Designing an antibody Fv against a DUF4087 domain-containing protein

The surface this antibody covers, on a DUF4087 domain-containing protein from Gammaproteobacteria, centres on a loop of charged, polar and aromatic side chains, flanked by a helix and a patch of strands. All the structures and binding outcomes here are computed, and none has been measured.

Target sequence: MKYFVILVSCIIIFSLWPSWSDGPYEVYWIDGEKSLGYSLGEGAYIRRIESPRKMEANEKYISMYACPDDSCGFYYIDKTKDHQFAEASEFVFGPYTKAKFMELQQTMLLPKLDTE

Starting Fv: VH: DVQLQESGPSLVKPSQTLSLTCSVTGDSISSGIWSWIRKFPGNRLEYMGYVLNSRITLYNPSLKSRISITRDTSKNQYYLDLNSVTTEDTATYYCANKNFRYWGQGTLVTVSA VL: DIVLTQSPATLSVTPGNSVSLSCRASQSVGSLLHWYQQKSHESPRLLIKYASELESGIPSRFSGSGSGTDFTLSINSVETEDFGMYFCQQVSSSLVTFGGGTKLEIK

Modelled complex:
Amino acid sequence: MKYFVILVSCIIIFSLWPSWSDGPYEVYWIDGEKSLGYSLGEGAYIRRIESPRKMEANEKYISMYACPDDSCGFYYIDKTKDHQFAEASEFVFGPYTKAKFMELQQTMLLPKLDTE
Amino acid sequence: DVQLQESGPSLVKPSQTLSLTCSVTGDSISSGIWSWIRKFPGNRLEYMGYVLNSRITLYNPSLKSRISITRDTSKNQYYLDLNSVTTEDTATYYCANKNFRYWGQGTLVTVSA
Amino acid sequence: DIVLTQSPATLSVTPGNSVSLSCRASQSVGSLLHWYQQKSHESPRLLIKYASELESGIPSRFSGSGSGTDFTLSINSVETEDFGMYFCQQVSSSLVTFGGGTKLEIK
């Protein structure tokens, strides 16, 4: 009884945390669809990218592989230019091919993605 | 070619509610953040707040008990209501789009007995 | 709230000379600082975004520099149309704030 109650409580607590986060950026789900959002607090988001599959972050950037509208490509976010008032074109870049993104990773020191 | 235009009364008595309309053309207000800013005599600018949708607003804490920002997407308009005004609320009021690139022309509102 | 302190409050200059306007933030805003010009009876006009990026349609005599807490707007060879008020703005925090402004006037 004691261990069962503790286990259930831990499951509830973990279900309240986002599956991936980096500062104001959180992965969230609506109707089974995954998105990366900029959190405004209290479950409110401004969507930054649809259908993210892989994400890695460093201090300045987020590297992503994402498939908006089932069209997959590589993206990065410049976190130094993103804020609640920003236009997407000012800080979201992509889609890129794998070859081009690998070049950008080295020249800009973007976070490496597991591209397997 | 986004345009914003403020409209409303130029004179409001103390203790009344100041109500302004921002009419937007060239973009839809159904998406993004839409702001109100005011400029006091002496050229001090104050960010008042925004509306994103019917549930999400941000208000300057100094105004939070008195301010309401709402929208009507069918008219492509958004609104400012400032309750219980005093002479310290005399200012030029601006509406602006989310990246502050486009501003209305501004409307001077004087609060006077 | 993040306080932006602009200096000087008034700057008198003869056209053709260059000037620098200062904006200091009470805490780091990274590069999330913008500069506006406002002439009499007009609305604010965006000049510089993200501390140093010139807005489209703004003359190249305007430039911005700085990051963190200390920022500068420079005008190389001031023209008569440049006279007016200049404001900095931060968008780093949830509450947007503006500097007190610098008045650029003809000497």

Each chain is numbered sequentially, without an antibody numbering scheme. Binder residues carry VH or VL, and unprefixed residues belong to the target. The loop includes K81, H83, Q84, F85 and E87, the helix E90 and F91, and the strands L40, A44, Y45 and I46. Each variant is compared with the baseline, the best design so far.

With VH L52D/VL V91T, the predicted effect is negative. VH L52, in CDR-H2, only grazes L40, while VL V91, in CDR-L3, rests against H83 and F85. The variant has no reliable pose, so its contacts are unknown. Both mutations put polar groups beside hydrophobic target residues, and either could be costly.

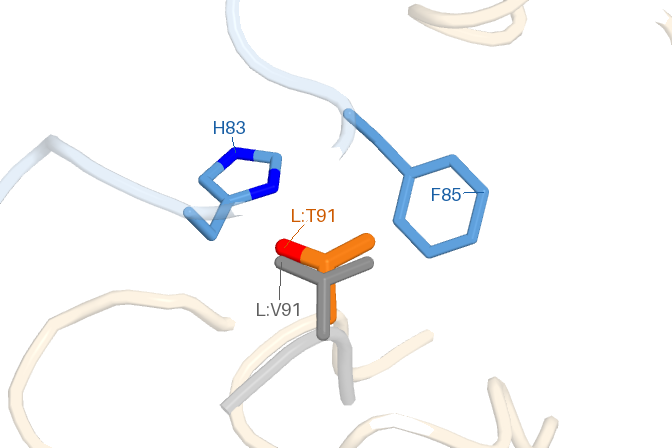
VL V91T beside target H83 and F85, with the old side chain gray, the new one orange and target residues blue. In every panel, a dashed line is a polar contact in that particular model; the discussion ignores those that don't recur across predictions.

VH Y50F/VH F100Y scores below the baseline. VH Y50, in CDR-H2, hydrogen-bonds to Q84 and lies against Q84 and F85, which VH F100 of CDR-H3 also touches. One ring loses a hydroxyl and the other gains one. No dependable pose shows which change matters more.

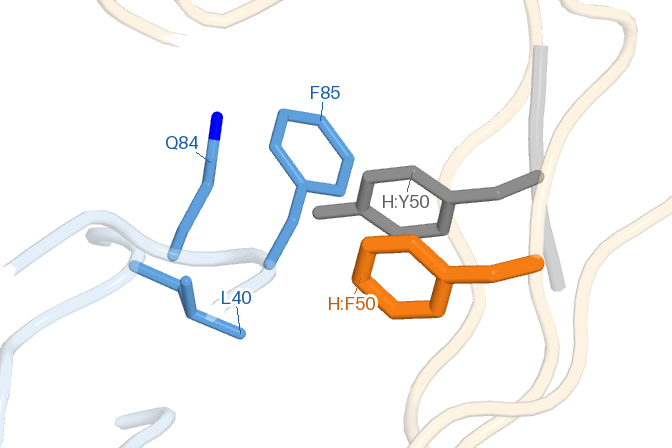
VH Y50F with target L40, Q84 and F85.

The predicted effect of VL Y50F/VL E53S, both in CDR-L2, is negative. VL Y50 lies against K81, H83 and E90, hydrogen-bonding to the last two and the K81 backbone, while VL E53 forms a salt bridge with K81. The variant's placement is uncertain, but removing both hydroxyl and carboxylate plausibly leaves this polar patch short of partners.

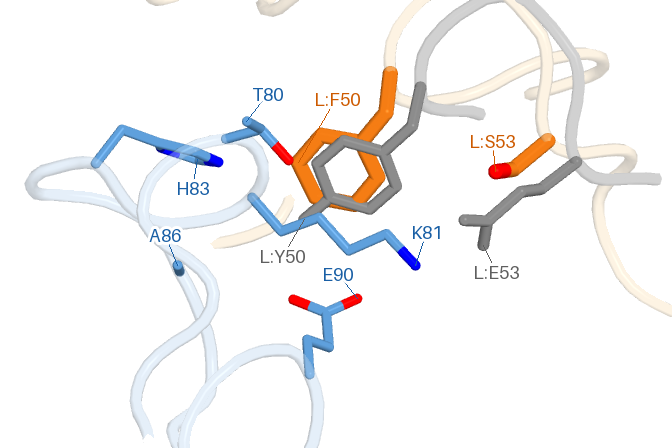
VL Y50F/VL E53S with target T80, K81, H83, A86 and E90.

VL S31I, in CDR-L1, scores above the baseline. The serine hydrogen-bonds to the T80 backbone, whereas the isoleucine leans on K81. Lysine has a long hydrocarbon stem beneath its charge, and covering it may be worth more than the lost bond. This variant becomes the baseline.

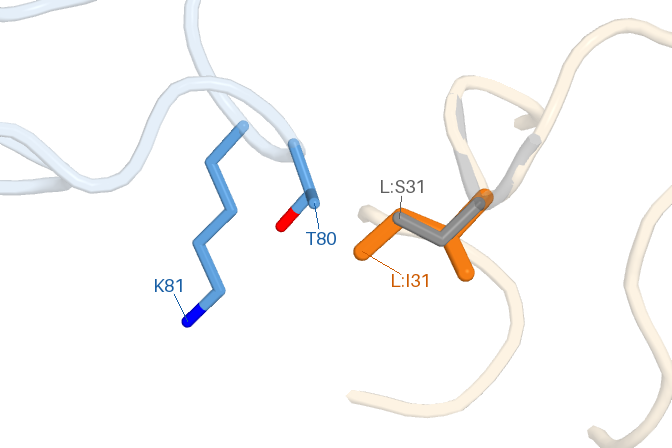
VL S31I beside target T80 and K81.

For VH L58H/VL Y50K, the predicted effect is negative, and no trustworthy pose emerges. VH L58, in CDR-H2, merely brushes Q84, whereas VL Y50 is closely engaged with K81, H83 and E90. Replacing that ring with a positive charge near K81 is the likelier cause, though the pairing prevents a firm attribution.

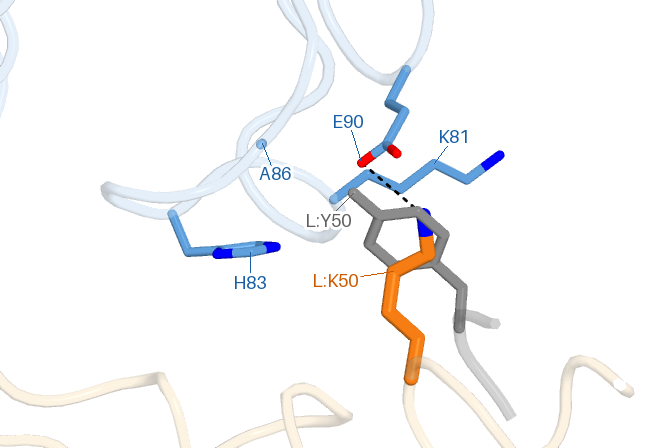
VL Y50K with target K81, H83, A86 and E90.

VH K98I/VL I31L scores above the baseline. VH K98, in CDR-H3, forms a salt bridge with E87 in the starting design but hardly reaches E87 or F85 in the baseline. Isoleucine there meets I46, F85 and E87, while VL L31 keeps the contact with K81.

Nearby, VH I33 gains I46, VH N99 hydrogen-bonds to E90, and VL Y50 reaches F91. VH Y47 leaves F85, VL L32 leaves K81, and VH Y50 loses its bond to Q84. Better hydrophobic packing around I46 is a reasonable explanation, although neither mutation is tested alone. Both enter the baseline.

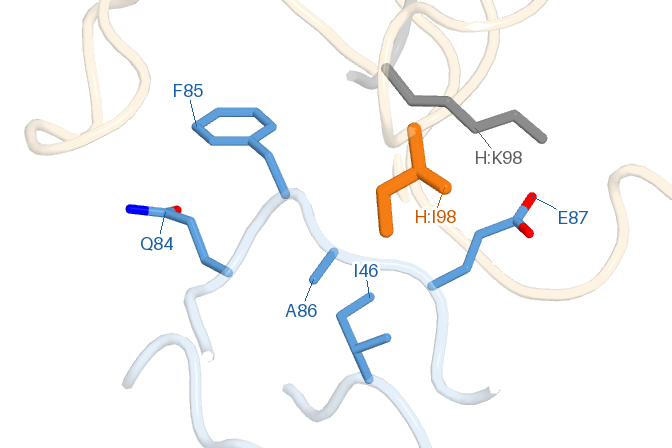
VH K98I with target I46, Q84, F85, A86 and E87.

VH Y50F/VL V96E falls far below the baseline. Both original residues press on F85, the valine from CDR-L3. The variant cannot be placed with confidence. Burying a carboxylate against a phenyl ring would be expensive, but VH Y50F also appears in an earlier lower-scoring pair and may contribute.

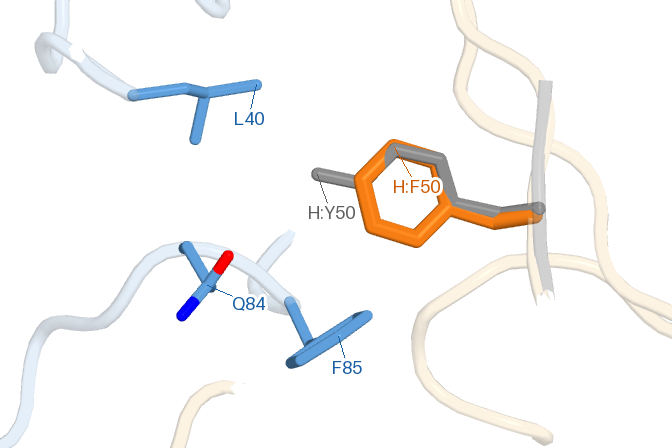
VH Y50F near target L40, Q84 and F85, with the variant laid onto the earlier design's pose.

The predicted effect of VL V91L/VL S93W is strongly negative. In CDR-L3, VL V91 sits against H83 and F85, and VL S93 skims Q84 and F85. Both replacements are larger and may crowd the target loop, though there is no reliable pose to confirm it.

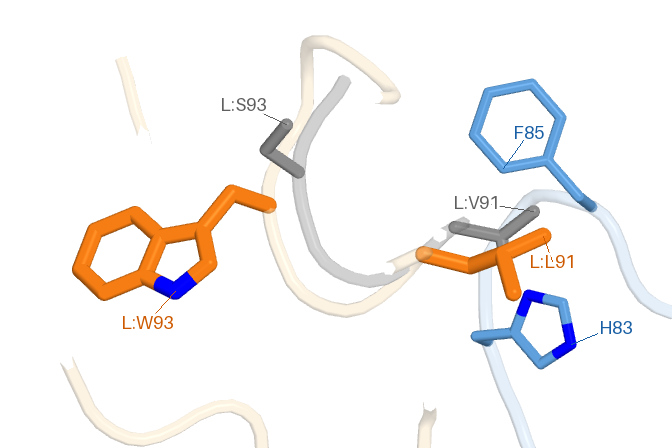
VL V91L/VL S93W beside target H83 and F85.

VH L52Y scores far below the baseline. The leucine lightly touches L40, A44, Y45 and I46, and the tyrosine variant has no settled pose. This single mutation suggests that light contact need not mean there is room for a ring.

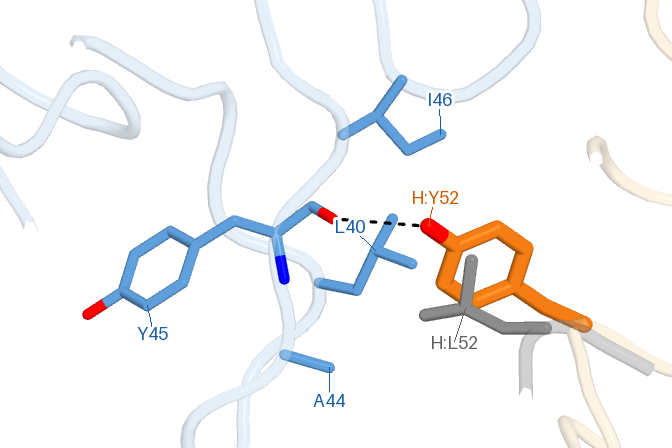
VH L52Y with target L40, A44, Y45 and I46.

With VH L52I/VL Y50W, the predicted effect is strongly negative and the pose is uncertain. Isoleucine moves the branch point of VH L52 closer to the backbone. Tryptophan enlarges the ring that meets K81, H83 and F91 and removes the tyrosine hydroxyl, in a residue that hydrogen-bonds to H83 and E90. Either could spoil the fit.

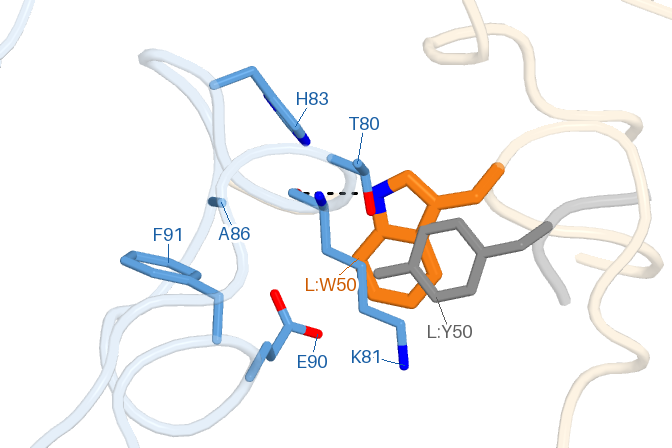
VL Y50W with target T80, K81, H83, A86, E90 and F91.

VH I98Y lands far below the baseline. The tyrosine touches and hydrogen-bonds to E87 but gives up the isoleucine's contacts with I46 and F85. VH N99 loses its E87 packing and E90 bond, and VL Y50 leaves F91. Some earlier contacts return: VH Y50 with Q84, VL L32 with K81, and the VL K49 salt bridge with E90. These mostly polar gains apparently cannot replace the hydrophobic packing.

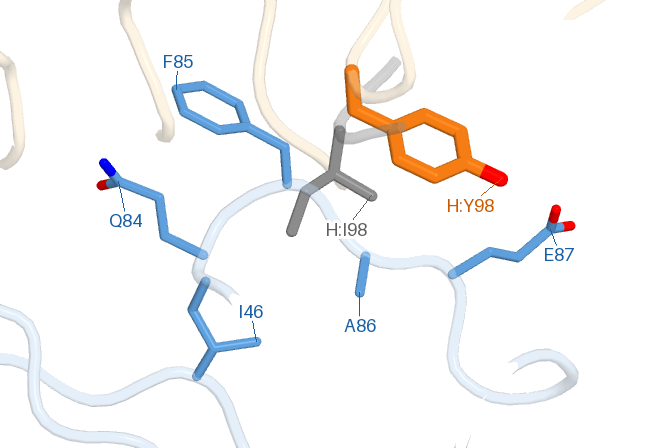
VH I98Y with target I46, Q84, F85, A86 and E87.

For VH I33L/VH I56W, the predicted effect is strongly positive. In CDR-H1, VH L33 retains the isoleucine's contacts with I46 and F85. In CDR-H2, VH I56 reaches only A44, whereas tryptophan spreads across L40, G41, E42 and A44. A broad ring suits a surface where glycine and alanine leave space. That added coverage may explain the gain, but the leucine could also help. The pair is carried into the baseline.

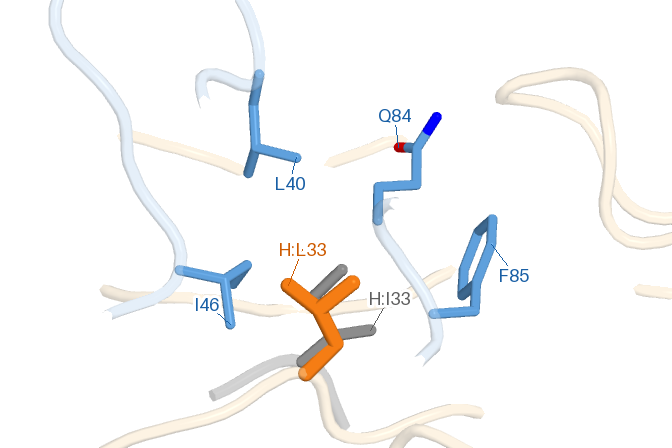
VH I33L with target L40, I46, Q84 and F85.

On this new baseline, VH L52Y again scores far below. Where leucine makes only glancing contact, tyrosine now lies against L40, Y45 and I46 and hydrogen-bonds to the Y45 backbone. VH L33 and VH Y50 pick up Q84, but VH I98 loses I46, and VH N99 trades its bond to E90 for one to E87. The ring may gain its contacts at its neighbours' expense.

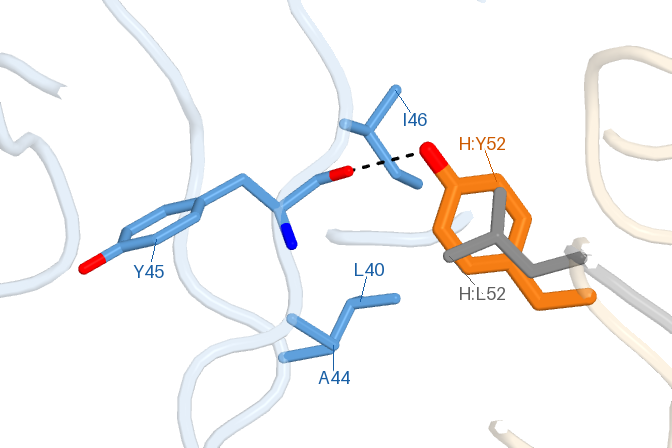
VH L52Y among target L40, A44, Y45 and I46.

VH F100W has a strongly negative predicted effect. Both rings contact F85, but with tryptophan, VH I98 loses I46 and E87. VH N99 gains a bond to E87, and an unfavorable approach between the acidic VH D27 and E87 disappears, yet neither compensates. The larger ring probably disturbs the seating of CDR-H3.

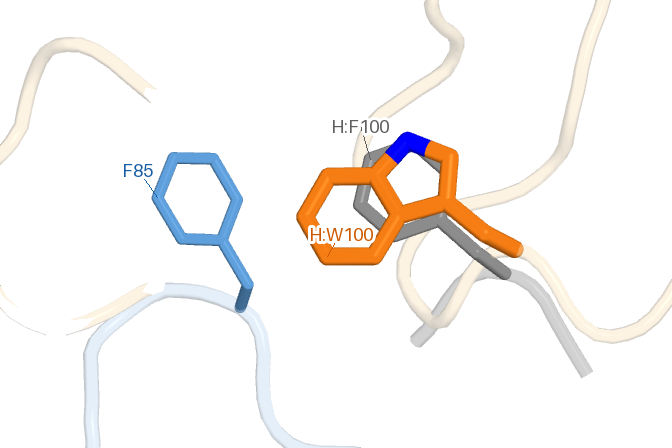
VH F100W beside target F85.

VH L52Y/VL V96P scores far below the baseline. The tyrosine engages all four strand residues that leucine grazes and bonds to the Y45 backbone. Proline keeps valine's F85 contact, but VL V91 loses F85 and VL S94 loses its hydrogen bond to Q84. VH D27 no longer lies close to E87. Proline may reshape CDR-L3, but VH L52Y alone already brings a large drop, so proline's share is unclear.

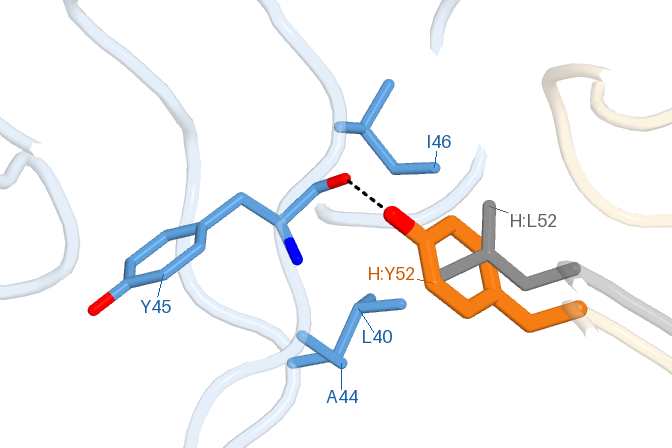
VH L52Y with target L40, A44, Y45 and I46.

The predicted effect of VL S92R is about neutral, and the baseline stays. Neither serine nor arginine holds a consistent target contact from this CDR-L3 position, which probably explains why so large a chemical change matters so little.

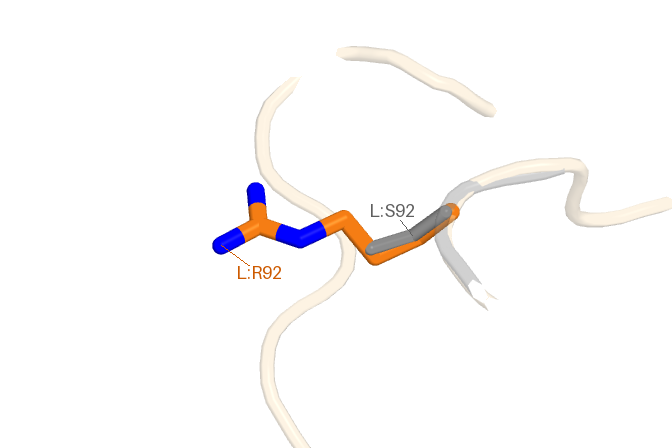
VL S92R, with no target residue close enough to be drawn.

The best design overall carries VH I33L/VH I56W/VH K98I/VL S31L. It scores far above the starting design and has a confidently predicted interface.

Final Fv: VH: DVQLQESGPSLVKPSQTLSLTCSVTGDSISSGLWSWIRKFPGNRLEYMGYVLNSRWTLYNPSLKSRISITRDTSKNQYYLDLNSVTTEDTATYYCANINFRYWGQGTLVTVSA VL: DIVLTQSPATLSVTPGNSVSLSCRASQSVGLLLHWYQQKSHESPRLLIKYASELESGIPSRFSGSGSGTDFTLSINSVETEDFGMYFCQQVSSSLVTFGGGTKLEIK

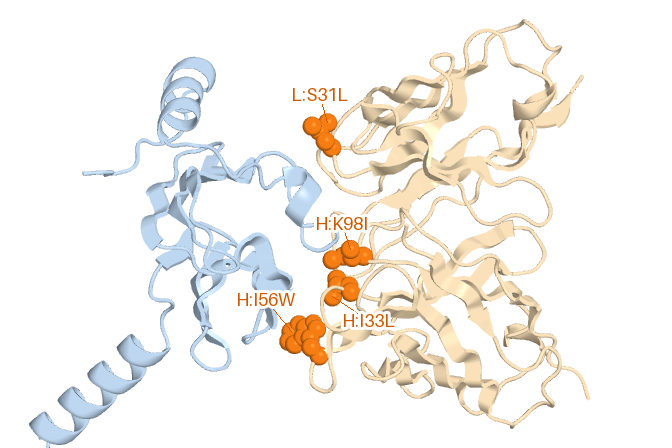
The final complex, with the target pale blue, the binder pale orange and the side chains that differ from the start as orange spheres.

The predictions favor a close hydrophobic enclosure of target F85, built from VH L33, VH Y50, VH I98, VH F100, VL V91 and VL V96. VH L33 and VH I98 also cover I46, and an aliphatic side chain at VH 98 fares better than tyrosine. The favored design lays a broad aromatic at VH 56 across L40, G41, E42 and A44, while keeping leucine at VH 52.

Around K81, H83 and E90, the predictions favor mixed chemistry: an aliphatic residue at VL 31 against the lysine, an acid at VL 53 for its charge, and tyrosine at VL 50 for both packing and hydrogen bonds. VH N99 and VL S94 supply further bonds to E90 and Q84.

The clearest things to avoid, each tested alone, are tyrosine at VH 52 or VH 98 and tryptophan at VH 100. Paired mutations also caution against replacing VL Y50 or adding charge or bulk beside F85. In these models, a new hydrogen bond does not pay when the surrounding hydrophobic packing is lost.